# Design review: a helical minibinder for AntB

The target was AntB, a phage anti-repressor protein from Gammaproteobacteria, or possibly one domain of it. The site was a largely helical surface of aliphatic and aromatic side chains, interspersed with charged residues and flanked by loops.

Target sequence: MDILDREAEKSAIPPQPHIQPQFTAEDIILLCYVQLWMEKAQQLSKQLYPVMRELNSDYYGKLFDLAYETRHITNRTRDTLLREAAKLDPANYTVHRARSMLAQLRARQFEF

Starting binder, 63 residues forming two helices: EKIDKIVEVLESIREAGRAVRRLFEEARKGGGPDPSEPVKRIKEIFDSNKDSFNELIEDIKKL

Co-folded model of the target and the binder:
Amino acid sequence: MDILDREAEKSAIPPQPHIQPQFTAEDIILLCYVQLWMEKAQQLSKQLYPVMRELNSDYYGKLFDLAYETRHITNRTRDTLLREAAKLDPANYTVHRARSMLAQLRARQFEF
Amino acid sequence: EKIDKIVEVLESIREAGRAVRRLFEEARKGGGPDPSEPVKRIKEIFDSNKDSFNELIEDIKKL
């Protein structure tokens, strides 16, 4: 318990001038949350699309697009985010708090 | 009405995901702008829609 609290002071990574942009640990974790959130929305759209089609709803096309849009690119972004998150210090408080979210993102298991 | 809300929330989530993708494409090119401004905008979209998305999930579970 106390070890994690002391490690929280290491979570702040100062920005540094670089040729390439640098993301903080907090930035990477936020982006991972957004990615997981988007994948949950895609999965939900997959569940809703056939129902809307059977109901002849005007929304079935939009839900299909949401469910299957850019799946290839979404997979690439997910893989990049997981690689960047794996570089983060697991003792970092922000990273530690996000362990459940990162596990869901790796496994593509969604809590509905 | 309920379906309209579902689509709106899902489209907002799609916008946030597209913003994440654009951020990484700019970073991949190298020498891009400081990412703190795009990250802030992504956070704003996420925070503005997170509660609505969670409510949507709860409403769908009731169906």

All structures and outcomes here were computed, and none has experimental support. Each heading gives a mutant's changes to the incumbent, the best binder up to that point.

## 1. p.Pro35Ser + p.Phe46Ala + p.Lys61Leu

In the binder's second helix, Pro35 rested on target Phe23, Phe46 on target Tyr33, Val34 and Trp37, and Lys61 on target Phe112, whose backbone it also hydrogen-bonded. The mutant ranked lower and could not be docked reliably. Losing the aromatic ring may have left a cavity, but no change was isolated.

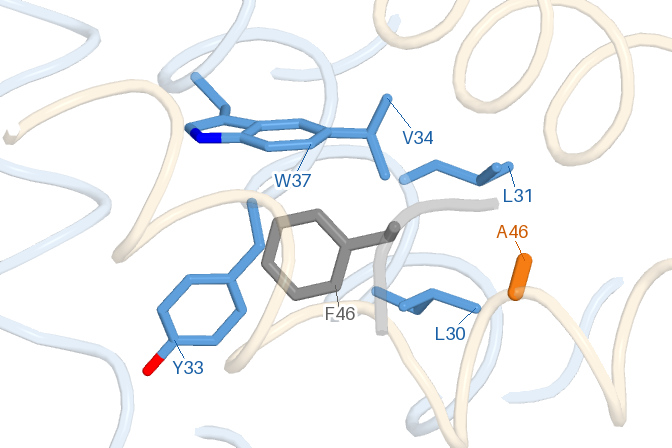
The p.Phe46Ala change, laid onto the earlier pose near target Tyr33, Val34 and Trp37, with the old side chain gray, the new one orange and target residues blue. Here and below, any dashes link polar atoms that lie close in one sampled model; the description keeps to bonds found in a majority of the models.

## 2. p.Asp4Phe + p.Ile13Tyr + p.Lys43Ile

Binder Asp4 hydrogen-bonded to target Tyr59, Ile13 nestled against target Trp37, Met38 and Ala41, and Lys43 lay on target Leu30. Predicted binding was weaker, with no dependable pose. A lost hydrogen bond or crowding by tyrosine could have contributed.

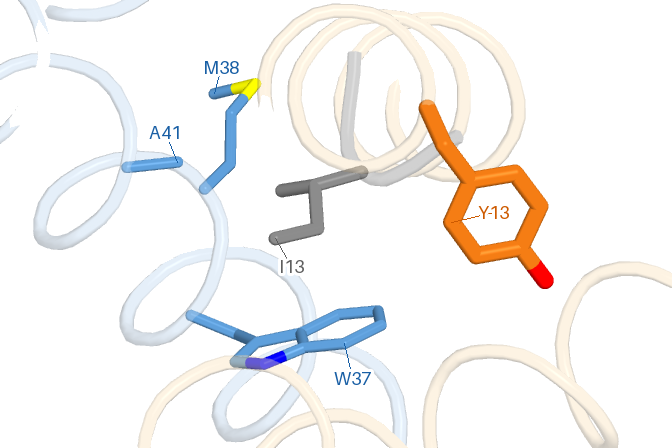
The p.Ile13Tyr change, laid onto the earlier pose beside target Trp37, Met38 and Ala41.

## 3. p.Leu10Met + p.Arg18Asp + p.Ile45Lys

Binder Leu10 contacted target Ala41 and Leu66, Arg18 paired with target Glu69, and Ile45 grazed target Trp37. The combination was predicted to be damaging, and its placement was uncertain. Aspartate might have repelled the glutamate, although the other changes were not ruled out.

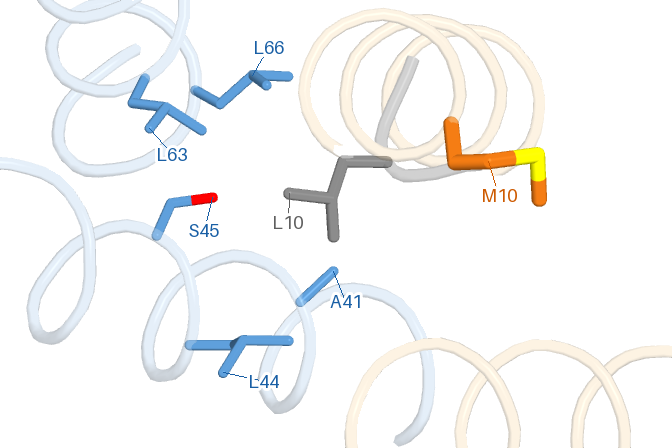
The p.Leu10Met change, laid onto the earlier pose near target Ala41, Leu44 and Leu66.

## 4. p.Ile13Trp + p.Gly32Met + p.Lys61Met

Binder Ile13 sat against target Trp37, Met38 and Ala41, loop residue Gly32 brushed target Pro21, and Lys61 engaged target Phe112. This mutant was predicted to bind worse and yielded no trustworthy complex. Tryptophan may have been too bulky, or the loop may have needed glycine's flexibility.

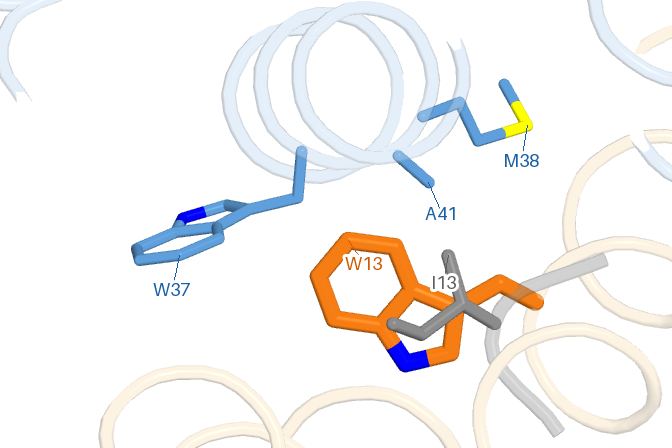
The p.Ile13Trp change with target Trp37, Met38 and Ala41.

## 5. p.Ile60Val

Near the binder's C-terminus, Ile60 leaned on target Leu44. The change was predicted to be tolerated but was not retained. Valine still reached Leu44, suggesting that the extra carbon added little.

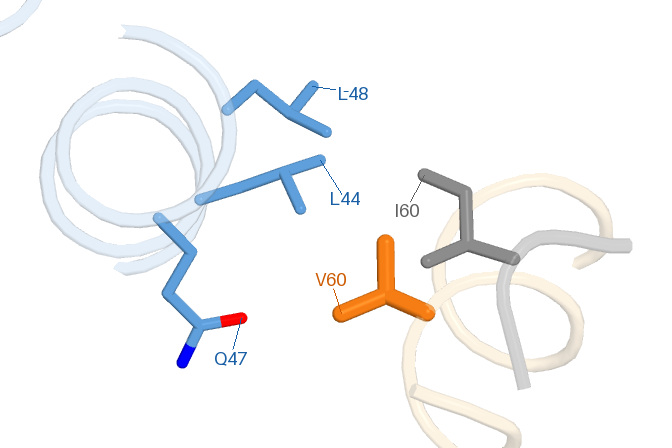
The p.Ile60Val change with target Leu44, Gln47 and Leu48.

## 6. p.Ser36Arg

Ser36, early in the binder's second helix, had no lasting contact with the target. Predicted affinity was higher, and the mutant became the incumbent. Arginine formed a salt bridge with target Asp27 and a hydrogen bond to the backbone of target Gln22. Its long, positively charged side chain apparently reached partners that serine could not.

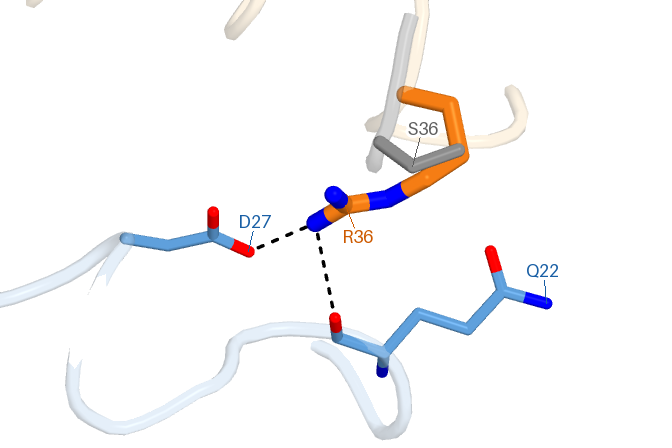
The p.Ser36Arg change with target Gln22 and Asp27.

## 7. p.Arg21Phe + p.Glu25Pro + p.Ile57Leu

Binder Arg21 lay along target Ile73, Glu25 paired with target Arg76, and Ile57 touched target Phe112. The mutant ranked lower, and no convincing pose emerged. Proline lacks the amide hydrogen that sustains a helix and may have distorted the first one, though it was never tried alone.

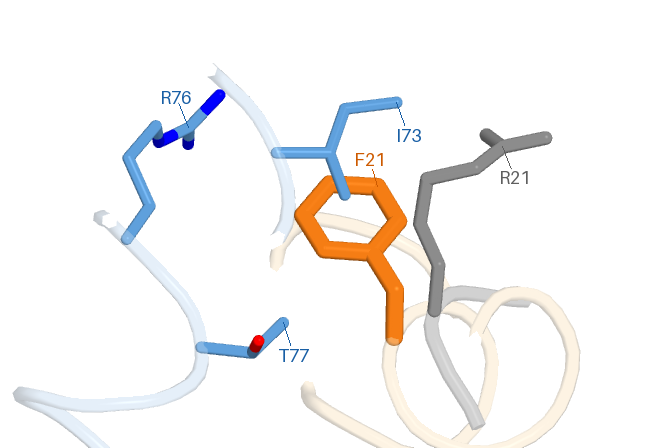
The p.Arg21Phe change with target Ile73, Arg76 and Thr77.

## 8. p.Ile3Thr + p.Leu23Trp + p.Phe24Val

In the binder's first helix, Ile3 met target Met52 and Tyr59, Leu23 met target Phe23 and Leu31, and Phe24 lay among target Leu31, Thr77, Thr80 and Leu81. Predicted binding was much weaker, and the binder could not be placed with confidence. Hydrophobic packing was plausibly disturbed at both ends of the helix, but the individual effects were unresolved.

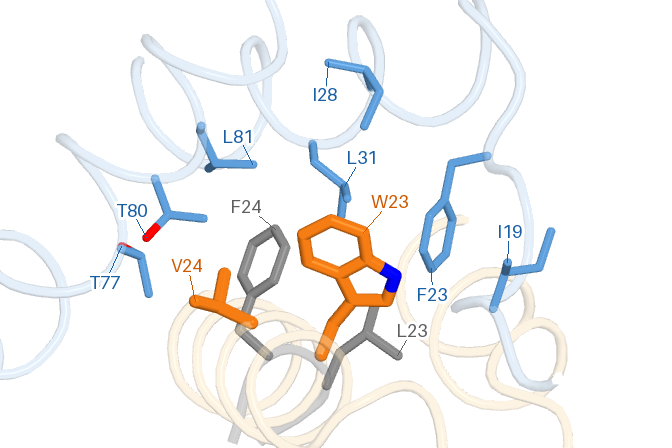
The p.Leu23Trp + p.Phe24Val changes with target Phe23, Leu31, Thr80 and Leu81.

## 9. p.Pro35Ile

Binder Pro35 sat against target loop residues Gln22 and Phe23. The ranking was essentially unchanged, so proline stayed. Isoleucine kept the Phe23 contact, which may have been sufficient. Binder Arg18 lost its salt bridge to target Glu69, and Arg36 its hydrogen bond to target Gln22, at no evident net cost.

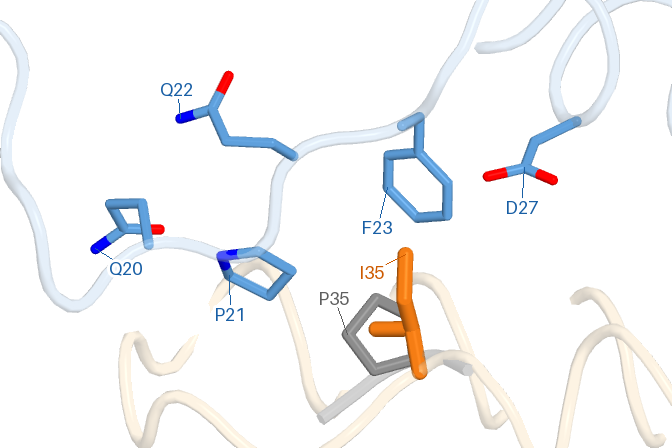
The p.Pro35Ile change with target Gln22, Phe23 and Asp27.

## 10. p.Glu25Gln

Binder Glu25 formed a salt bridge with target Arg76. Removing the charge was predicted to be tolerated, and the incumbent stood. Glutamine found no persistent partner, suggesting that the bridge was worth little, as is common near solvent.

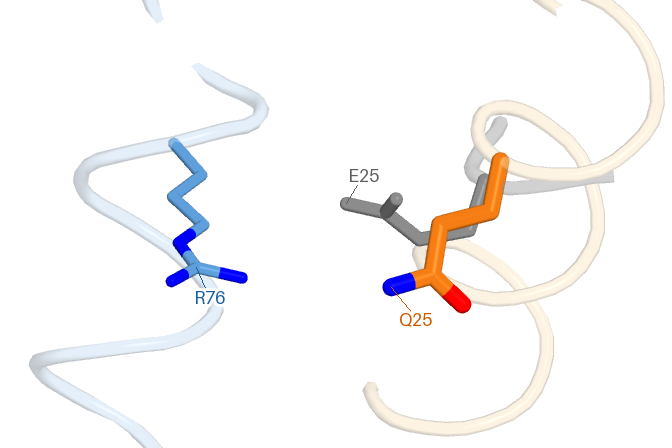
The p.Glu25Gln change with target Arg76.

## 11. p.Glu25Thr

Here the glutamate paired with target Arg76 gave way to a shorter, branched residue. Predicted affinity was similar, and glutamate was kept. Threonine made no regular target contact, again implying a dispensable bridge. Elsewhere, binder Phe24 and Ala27 gained packing on target Phe23, and Ile57 on target Leu44, while the Arg18 bridge and Arg36 hydrogen bond disappeared.

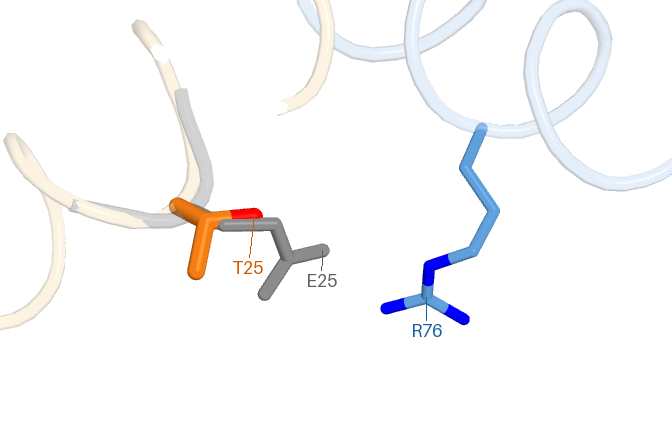
The p.Glu25Thr change with target Arg76.

## 12. p.Phe46Met

Binder Phe46 covered target Leu30, Tyr33, Val34 and Trp37. The mutant ranked about level with the incumbent and did not replace it. Methionine retained Val34 and Trp37, while binder Phe24 picked up target Phe23. A sizeable, flexible hydrophobic chain seemed able to stand in for the ring.

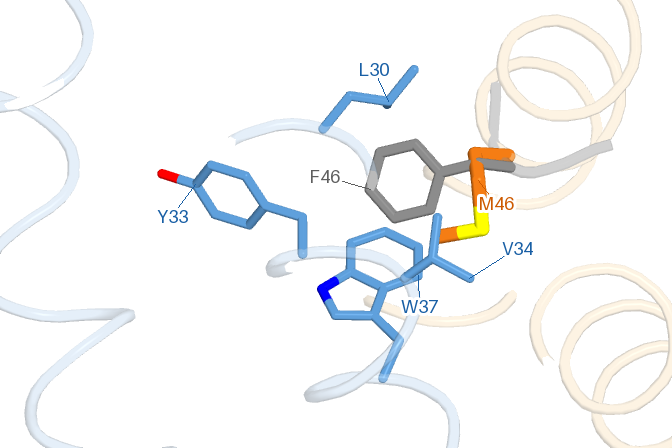
The p.Phe46Met change with target Leu30, Tyr33, Val34 and Trp37.

## 13. p.Ile3Met + p.Ala27Arg + p.Phe46Met

Binder Ile3 touched target Met52 and Tyr59, Ala27 touched target Gln20, and Phe46 covered the patch around target Trp37. Together the changes were predicted to be advantageous, and all were carried forward.

Met3 kept the same partners, Arg27 lay against target Phe23, and Met46 contacted target Val34 and Trp37. Binder Asp4 gained a backbone hydrogen bond to target Tyr59, Val7 reached target Lys62, and Glu11 traded its Lys62 salt bridge for packing on target Leu66. Binder Arg36 lost its hydrogen bond. Since p.Phe46Met alone was neutral, the benefit probably involved one or both of the other changes.

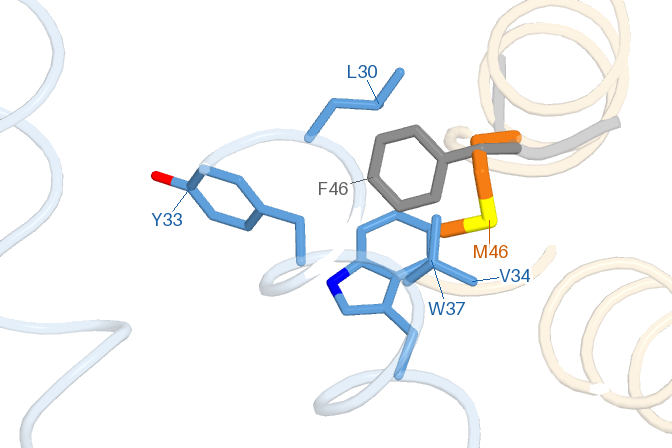
The p.Phe46Met change in this mutant, with target Leu30, Tyr33, Val34 and Trp37.

## 14. p.Pro33His

Pro33, in the loop between the binder's helices, had no stable target contact. Predicted binding was about the same, and the change was set aside. Histidine only skimmed target Pro21, probably too lightly to matter.

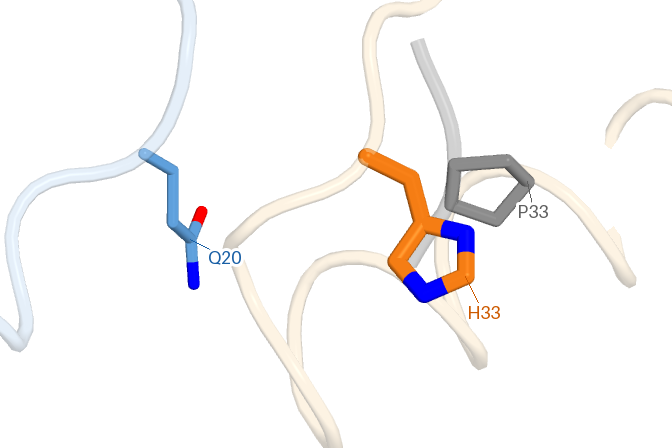
The p.Pro33His change with target Gln20.

## 15. p.Ile13Lys

Binder Ile13 was seated against target Trp37 and Met38. The change was predicted to be damaging and was discarded. Lysine touched Trp37 and Ala41 but no longer Met38. The mutant ranked lower even though binder Glu11 and Glu25 regained salt bridges to target Lys62 and Arg76. A charge on this nonpolar patch was probably costly; the earlier tyrosine and tryptophan mutants were also consistent with a preference for a compact aliphatic residue.

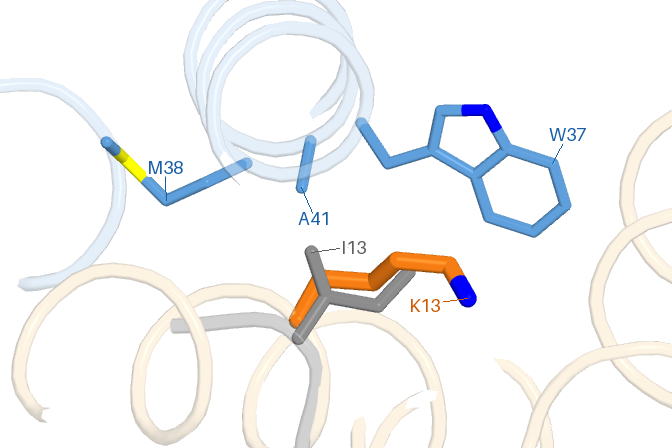
The p.Ile13Lys change with target Trp37, Met38 and Ala41.

## 16. p.Glu1Asn

At the binder's N-terminus, Glu1 made no consistent contact with the target. The mutant was predicted to bind far better and took over as the incumbent. Asparagine hydrogen-bonded to target Tyr59, and the bridge from binder Glu25 to target Arg76 returned. The short, neutral amide may have secured the start of the first helix, though these contacts alone hardly explained so large a gain.

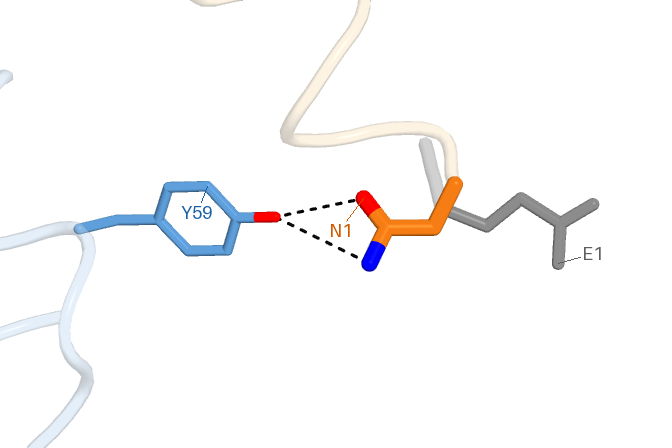
The p.Glu1Asn change with target Tyr59.

## 17. p.Val7Ile + p.Lys43Arg + p.Leu56Ile

Binder Val7 contacted target Tyr59 and Lys62, Lys43 rested on target Leu30, and Leu56 on target Leu44. The mutant ranked higher, and all three changes were adopted. Ile7 additionally reached target Leu63, Arg43 stayed on Leu30, and Ile56 only grazed Leu44. Binder Arg21 also gained target Thr77. Fuller packing at position 7 was a plausible cause, but no mutant tested it separately.

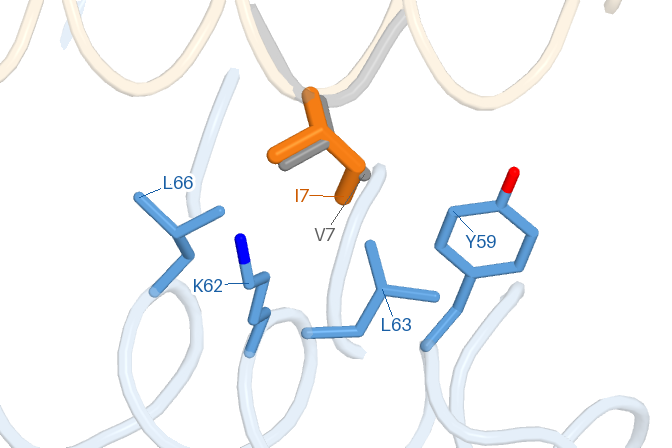
The p.Val7Ile change with target Tyr59, Lys62, Leu63 and Leu66.

## 18. p.Phe24Tyr

Binder Phe24 lay among target Phe23, Leu31, Thr80 and Leu81. Predicted affinity was far lower with tyrosine, so the incumbent remained. The ring kept Thr80 and Leu81 but left Phe23 and Leu31, and binder Ala16, Arg18 and Val20 lost packing on target Val34, Ile73 and Thr77, respectively. New salt bridges from binder Arg14 and Arg18 to target Glu69, and contact between binder Phe53 and target Ala41, did not compensate. The hydroxyl probably fitted poorly in this mostly nonpolar pocket and shifted the helix.

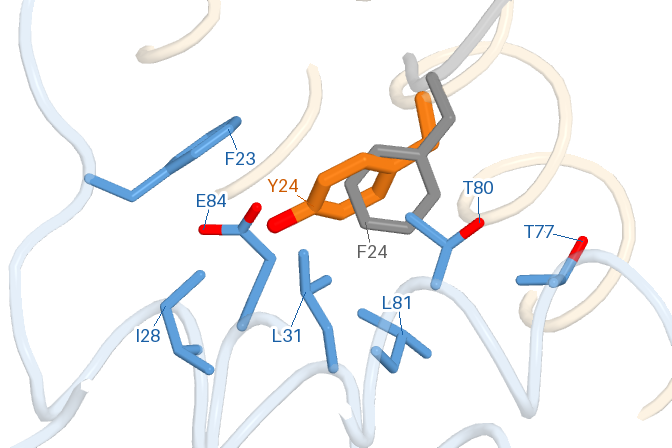
The p.Phe24Tyr change with target Phe23, Leu31, Thr80 and Leu81.

## The final design and what AntB asks of a binder

The best design was mutant 17, which ranked far higher than the start and had a confidently predicted interface. It carried p.Glu1Asn + p.Ile3Met + p.Val7Ile + p.Ala27Arg + p.Ser36Arg + p.Lys43Arg + p.Phe46Met + p.Leu56Ile.

Final binder: NKMDKIIEVLESIREAGRAVRRLFEERRKGGGPDPREPVKRIREIMDSNKDSFNEIIEDIKKL

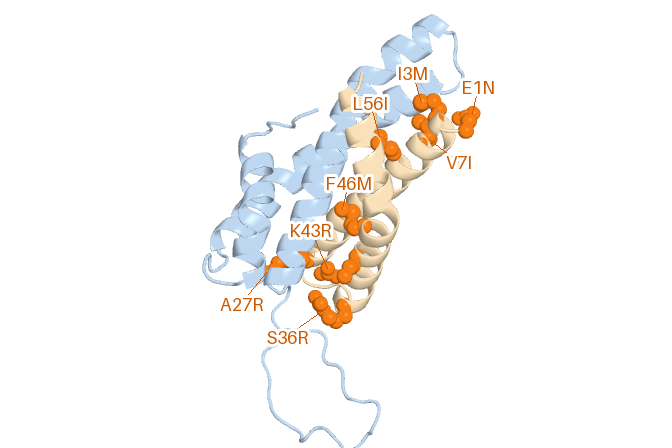
The final complex, with the target pale blue, the binder pale orange and side chains that differ from the start as orange spheres.

The predictions favored a hydrophobic binder face with polar anchors at its edges. Single changes most clearly supported binder Phe24 in the pocket by target Leu31 and Leu81, Ile13 against target Trp37 and Met38, Asn1 beside target Tyr59, and Arg36 opposite target Asp27.

Binder position 46 accepted phenylalanine or methionine over target Val34 and Trp37, and position 60 isoleucine or valine against target Leu44. Met3 and Ile7 near target Tyr59, and Arg27 on target Phe23, were supported only in combinations. Binder Leu10, Val20, Leu23, Ile42 and Phe53 extended the hydrophobic face but were not tested individually. Positions 25, 33 and 35 tolerated the single changes tried.

The predictions argued against tyrosine at binder position 24 and lysine at 13 and, less conclusively, against large rings at 13, small residues at 24 or 46, and proline at 25. Salt bridges to target Lys62, Glu69 and Arg76 came and went, and did not appear worth trading for hydrophobic fit.